Designing a nanobody against a RelE/ParE family toxin

An aspartate stands on one helix of this target, a negative charge flanked by hydrophobic side chains. The protein is a type II toxin-antitoxin system RelE/ParE family toxin from a Deltaproteobacteria bacterium, and our binder is a nanobody. All structures and outcomes here are computed predictions about the interface, not measurements.

The target: MRRYVLGPHFVRDFRALEALMSPADMETFDALLAAIVRDPESPQRVPSFYDPIRPSWLRRADPFLVHYAFNAERDEVAFLNLFRRR

The starting nanobody: QVQLQESGGGLVQAGGSLRLSCAASGSILFITGMGWYRQAPGKQRELVAAIFSSGSTDYANSVKGRFTISRDNAANTVYLQMNSLKPEDTAVYYCNVKAYTTEALASDYWGQGTQVTVSS

Structure prediction before any mutation:
């Protein structure tokens, strides 16, 4: 499995949202993280313009939007932020 | 890797109480769910109680009102308070933890099991 890290803001975002997560929401969340780690360069990703110098990406599986970076040299995914729509 | 240490089982008379504990340790990044399953001889393993990251709980109908699941997040520990025990509760009880580790995305980890025997 490709290496991954959970950034401090991602962990904070998860903690803030976990009270609202049904079991189905947890399944969607787990699948989205797994999909990103499996294929961080998926054509389903969208560029994030959060930091114009350090590229980062967004992937969605409703109700979640995940912000991440991928270091191809280290073959490592870094999870940066987690958002929930509605 | 994840190690689960279960305790609190044993022999008790009908109407008695037991409290099961399960402490999770190892390369855990965070836990997303914890629970207890049981398996009686000749039967399939069944959910007894689960507690999710949201704090929501799920109980088997046969234990509602008698069993209470709780957790201590600082200690990565889940408890099952079992009151008004019946002979039908006799089983091996297994702790289950769903967690992210340094080696794996969300995976289920299982304890070795602890015997609960309720005599009539």

Numbering runs sequentially along each chain, with no antibody scheme, and the aspartate is the target's D30. Every candidate is built on the best design so far, initially the starting nanobody.

The binder's G33 in CDR1 and S56 in CDR2 make no steady contact with the target. Is G33I+S56T predicted to be the better binder? Prediction: no, comparable, so neither swap is kept. T56 reaches the target's P23, to no evident benefit, while I33 finds no partner.

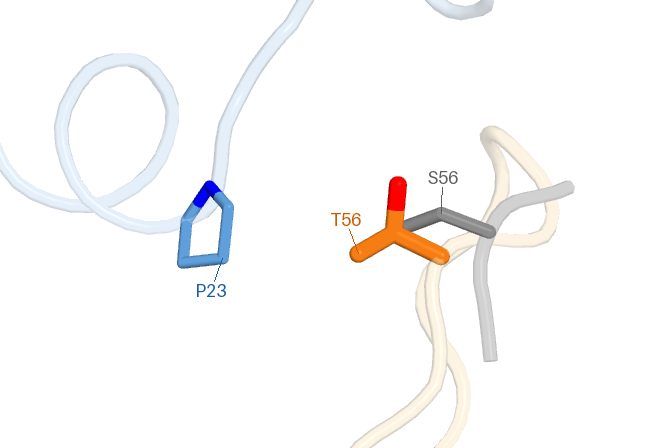
S56T beside the target's P23, with the old side chain gray, the new one orange and target residues blue. Throughout, dashed lines are the polar contacts of just the one model drawn; only those that persist from model to model count as bonds in the text.

Can G33I alone, at that same idle position, out-bind the starting design? Prediction: no, it ties and is set aside. The binder's L105 gains a backbone hydrogen bond to the target's Y4, but the isoleucine still has no steady contact.

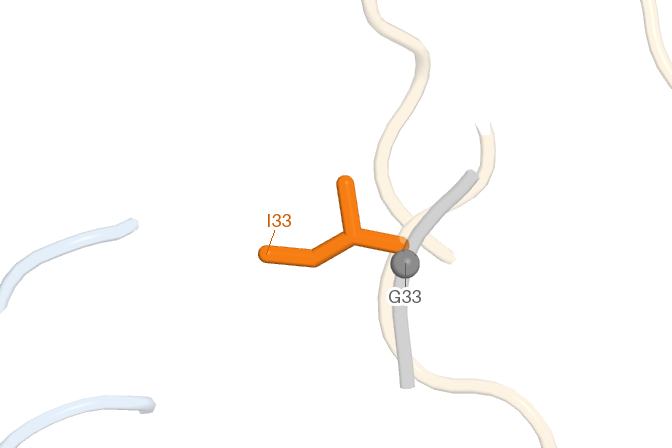
G33I, with no target residue close enough to draw.

The binder's S53 in CDR2 rests against the target's E18, and T101 in CDR3 makes a backbone hydrogen bond to the target's strand residue Y4. How would S53K+T101V fare? Prediction: likely worse, with no reliable pose. Lysine may be too long for a serine's place, or the loop may miss threonine's hydroxyl; we cannot separate the two.

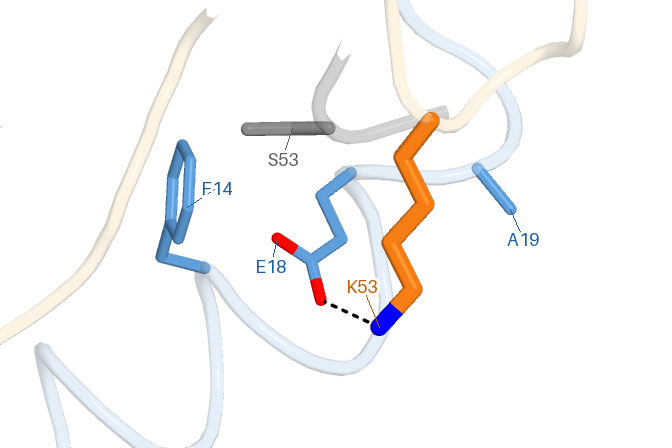
S53K with the target's F14, E18 and A19.

In CDR3, the binder's K98 forms a salt bridge with the target's D30. Is K98Q predicted to bind better? Prediction: no, far worse, and the complex cannot be modelled with confidence. Glutamine is polar but neutral, so this single swap suggests that the aspartate needs a positive partner.

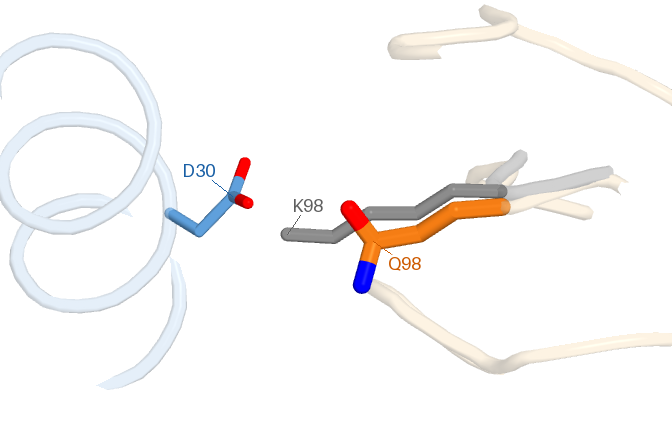
K98Q laid onto the earlier design's pose, beside the target's D30.

Take that bridging lysine again, along with the binder's non-contacting S56. Can S56T+K98R out-bind the best design so far? Prediction: yes, it can, and both swaps carry forward. R98 keeps the salt bridge to the target's D30, and T56 has no steady contact. Arginine's broad guanidinium group suits a carboxylate, a plausible explanation, though the swap is not tested alone.

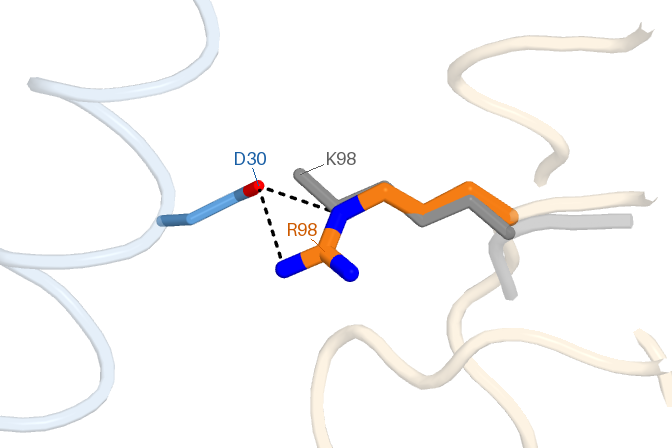
K98R beside the target's D30.

The binder's F52 in CDR2 lies against the target's P23, and A106 in CDR3 against the target's D30. What would F52Y+A106Y do? Prediction: likely far worse, with no dependable pose. A tyrosine in place of a small alanine could crowd the salt bridge, although the added hydroxyl at 52 may share the blame.

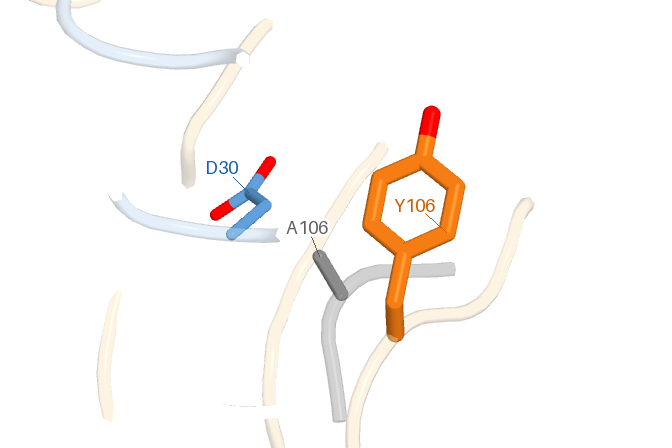
A106Y beside the target's D30.

In CDR1, the binder's F30 sits against the target's hydrophobic L6, F14 and F29. Is F30L predicted to be the better binder? Prediction: yes, better, and it is kept. Leucine holds on to the target's L6 and F14 but leaves F29. Meanwhile the binder's L29 and Y100 reach the target's Y4, and the binder's S53 meets the target's F14. A smaller hydrophobic side chain seems to let its neighbors settle in.

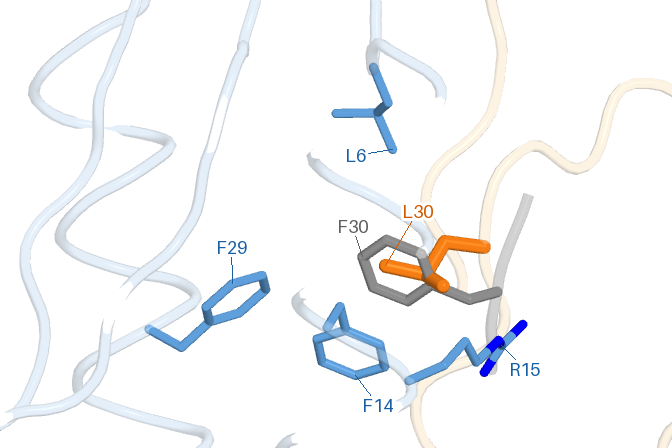
F30L among the target's L6, F14, R15 and F29.

The binder's D58 in CDR2 has no steady partner, while R98 bridges to the target's D30. Can D58K+R98K out-bind the best design so far? Prediction: no, it ties, and we keep neither. K58 makes no steady contact, and K98 only grazes the aspartate. The binder's L29 loses the target's L6, and its S54 loses a backbone bond to the target's E18. These thinner contacts do not explain a tie.

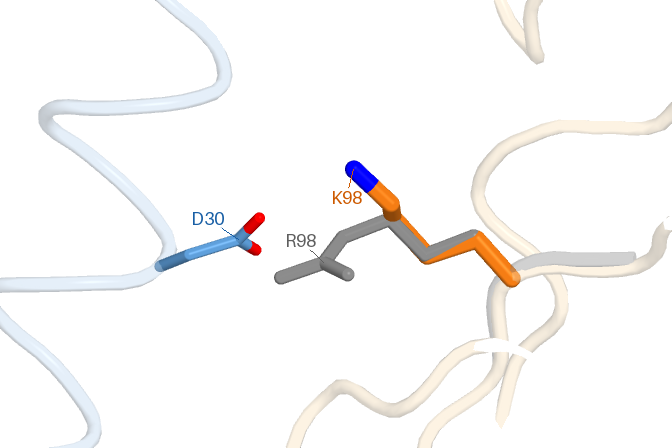
R98K beside the target's D30.

The binder's S54 bonds backbone to backbone with the target's E18 and touches A19, while L105 in CDR3 nestles among the target's M1, Y4, A34 and V37. How would S54K+L105Y fare? Prediction: likely far worse, and no trustworthy pose emerges. Both swaps add bulk at close contacts, so either could spoil the fit.

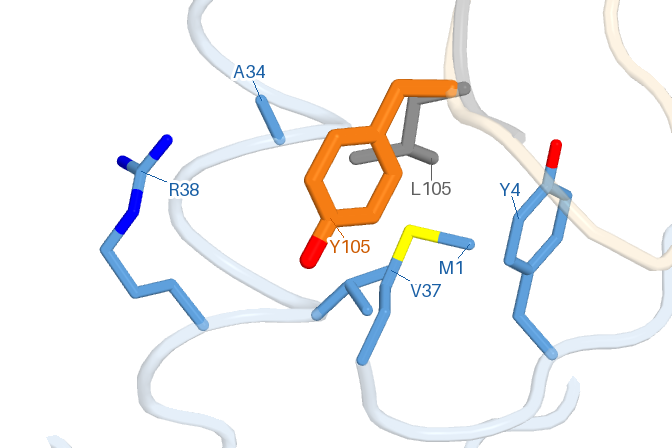
L105Y among the target's M1, Y4, A34, V37 and R38.

The binder's I31 in CDR1 brushes the target's R15. Its Y100 lies against the target's Y4, F29 and L33 and hydrogen bonds to D30. Is I31E+Y100L predicted to bind better? Prediction: no, far worse, without a credible pose. Leucine may not fill the space an aromatic ring occupies, but the new charge could also be responsible.

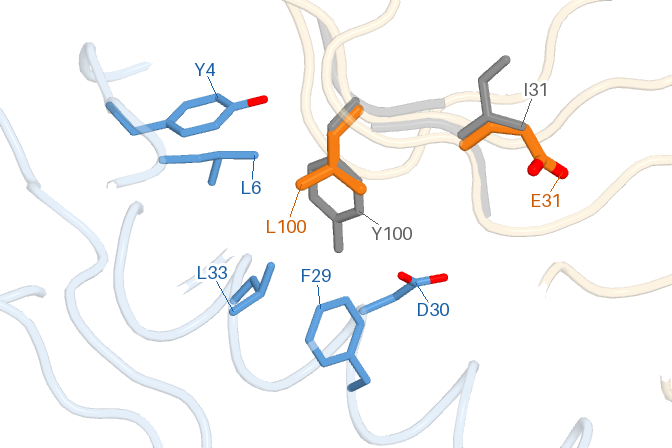
Y100L+I31E, with the target's Y4, L6, F29, D30 and L33.

The binder's L30 touches the target's L6 and F14, and its S53 touches the target's F14 and E18. Can L30I+S53D out-bind the best design so far? Prediction: no, it falls far short, and its placement is uncertain. Aspartate would bring negative charge up to a glutamate, and isoleucine branches closer to the backbone than leucine. Either might hurt.

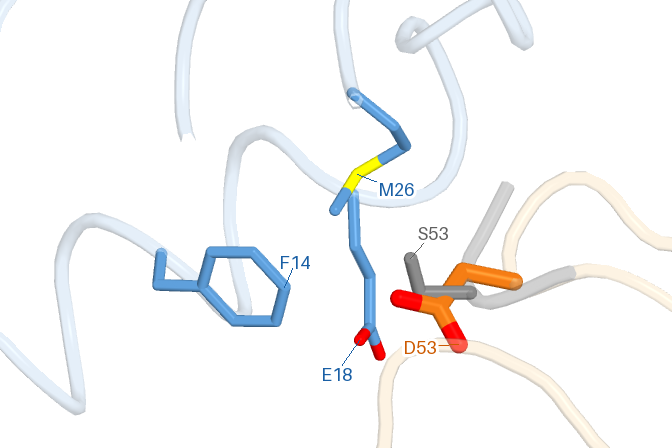
S53D near the target's F14, E18 and M26.

Return to the binder's Y100, with its ring among hydrophobic residues and its hydrogen bond to the target's D30. How would Y100F fare? Prediction: likely worse. Phenylalanine contacts the target's Y4, L6 and L33, giving up F29 and the hydrogen bond. The binder's S53 gains hydrogen bonds to the target's E18, but CDR1 trades the target's F14 for V11, loses M26, and no longer reaches L6 through L29. In this setting, the hydroxyl seems to help position the loops.

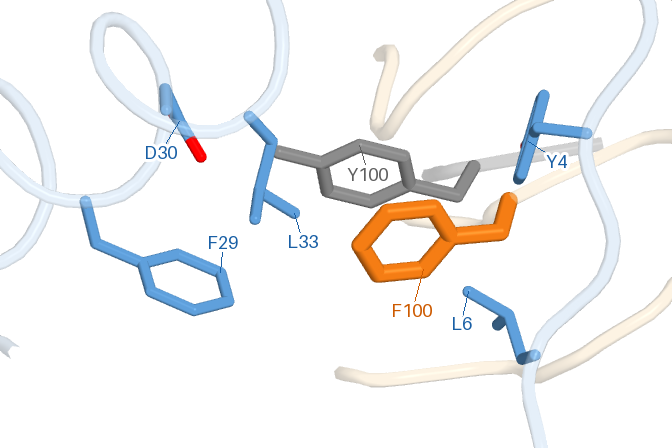
Y100F among the target's Y4, L6, F29, D30 and L33.

Now pair that tyrosine with the binder's S54, which sits at the target's E18 and A19. Is S54V+Y100F predicted to be the better binder? Prediction: no, far worse. F100 sits as in the previous candidate, but V54 merely skims the target's R15, E18 and A19, without the backbone bond. Since Y100F alone costs less, valine appears to add harm, perhaps because its branched shape fits this spot poorly.

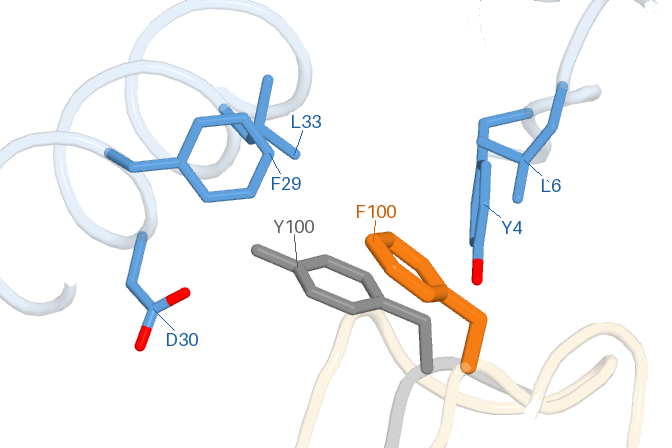
Y100F with the target's Y4, L6, F29, D30 and L33.

The binder's I31 lightly touches the target's R15, and S54 holds its backbone bond to the target's E18. Can I31D+S54L out-bind the best design so far? Prediction: no, it falls short. D31 forms a salt bridge and a backbone hydrogen bond with the target's R15, and L54 leans on that arginine too. But position 54 loses its bond to E18, which may outweigh the attractive new charge pair.

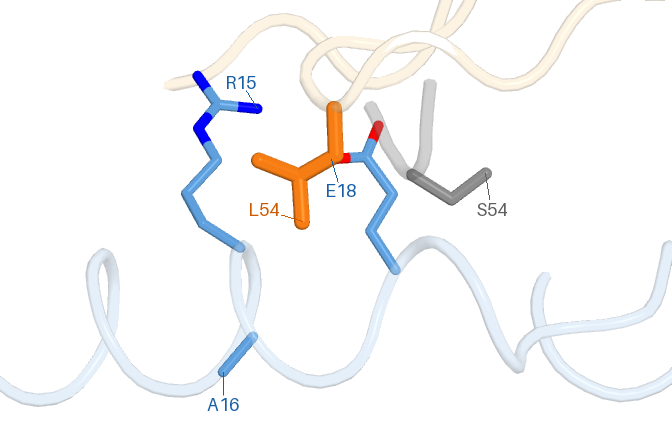
S54L near the target's R15, A16 and E18, with the old binder laid onto the new pose.

The binder's G33 has no steady contact, and Y100 still bonds to the target's D30. How would G33I+Y100F fare? Prediction: likely better, and both swaps carry forward. F100 again meets the target's Y4, L6 and L33. I33 only grazes the target's E18, but the binder's F52 now lies against E18 and A19. Y100F alone loses on this same background, so isoleucine makes the difference, possibly by bracing CDR2. A swap that ties in one setting can matter in another.

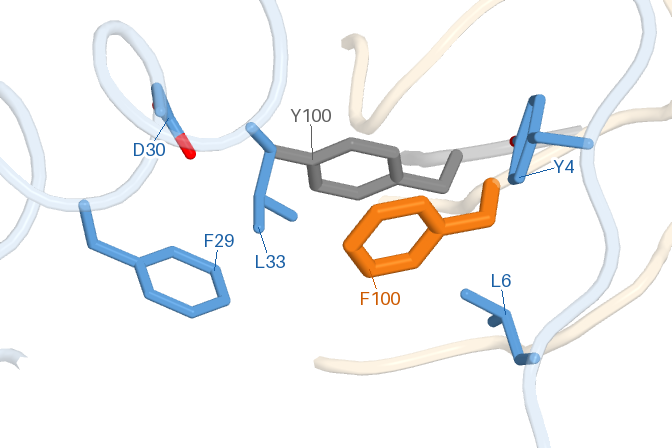
Y100F amid the target's Y4, L6, F29, D30 and L33.

The binder's T32 in CDR1 now rests on the target's F14, and D58 remains without a partner. Is T32S+D58K predicted to be the better binder? Prediction: yes, far better, and both are kept. S32 stays on the target's F14 and adds a hydrogen bond to E18, while the binder's L30 and F100 also reach F14. Removing a methyl group may let the loops close around that ring. K58 has no steady contact, but a longer-range effect of its charge cannot be excluded.

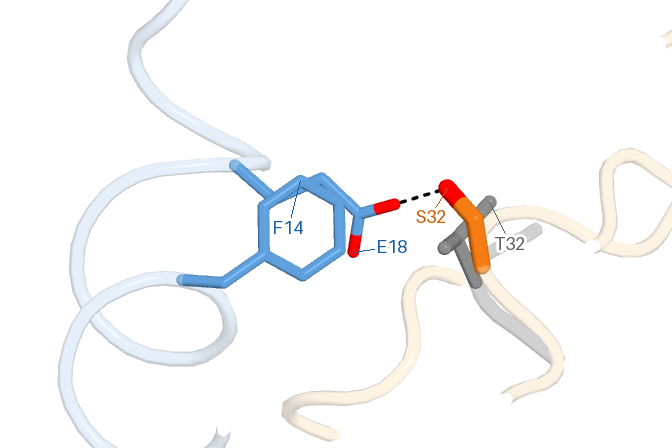
T32S beside the target's F14 and E18.

The best design overall carries F30L+T32S+G33I+S56T+D58K+K98R+Y100F and is predicted to bind far better than the start, with a confidently modelled interface.

Its sequence: QVQLQESGGGLVQAGGSLRLSCAASGSILLISIMGWYRQAPGKQRELVAAIFSSGTTKYANSVKGRFTISRDNAANTVYLQMNSLKPEDTAVYYCNVRAFTTEALASDYWGQGTQVTVSS

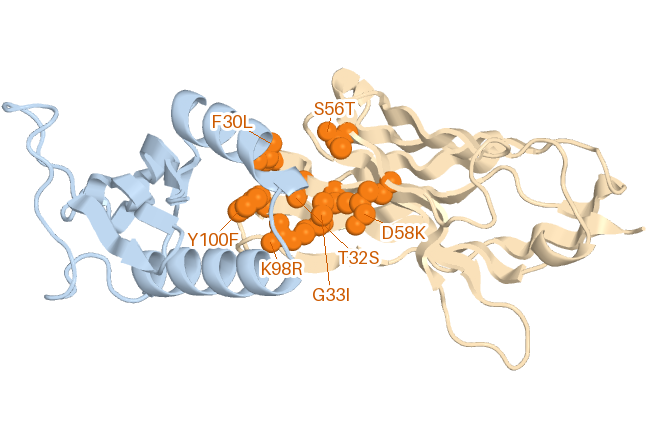
The whole final complex, with the target pale blue, the binder pale orange and side chains that differ from the start as orange spheres.

So what does this target want? The predictions favor a positive charge at binder position 98 facing the target's D30, with arginine in the best design. They favor hydrophobic cover for the target's Y4, L6, V11, F14 and L33, supplied by leucine at binder position 30 and an aromatic ring at 100, where phenylalanine pays off only alongside isoleucine at 33. The binder's L105 covers the target's L33, A34 and V37, while its T101 and A104 make backbone hydrogen bonds to the target's Y4. Around the target's E18, the favored partners are small serines at binder positions 32, 53 and 54, with F52 packed alongside.

The predictions argue against neutralizing binder position 98 or enlarging 54. With less certainty, since these swaps come only in pairs, they also discourage charge at 53, leucine at 100 and bulky rings at 105 or 106.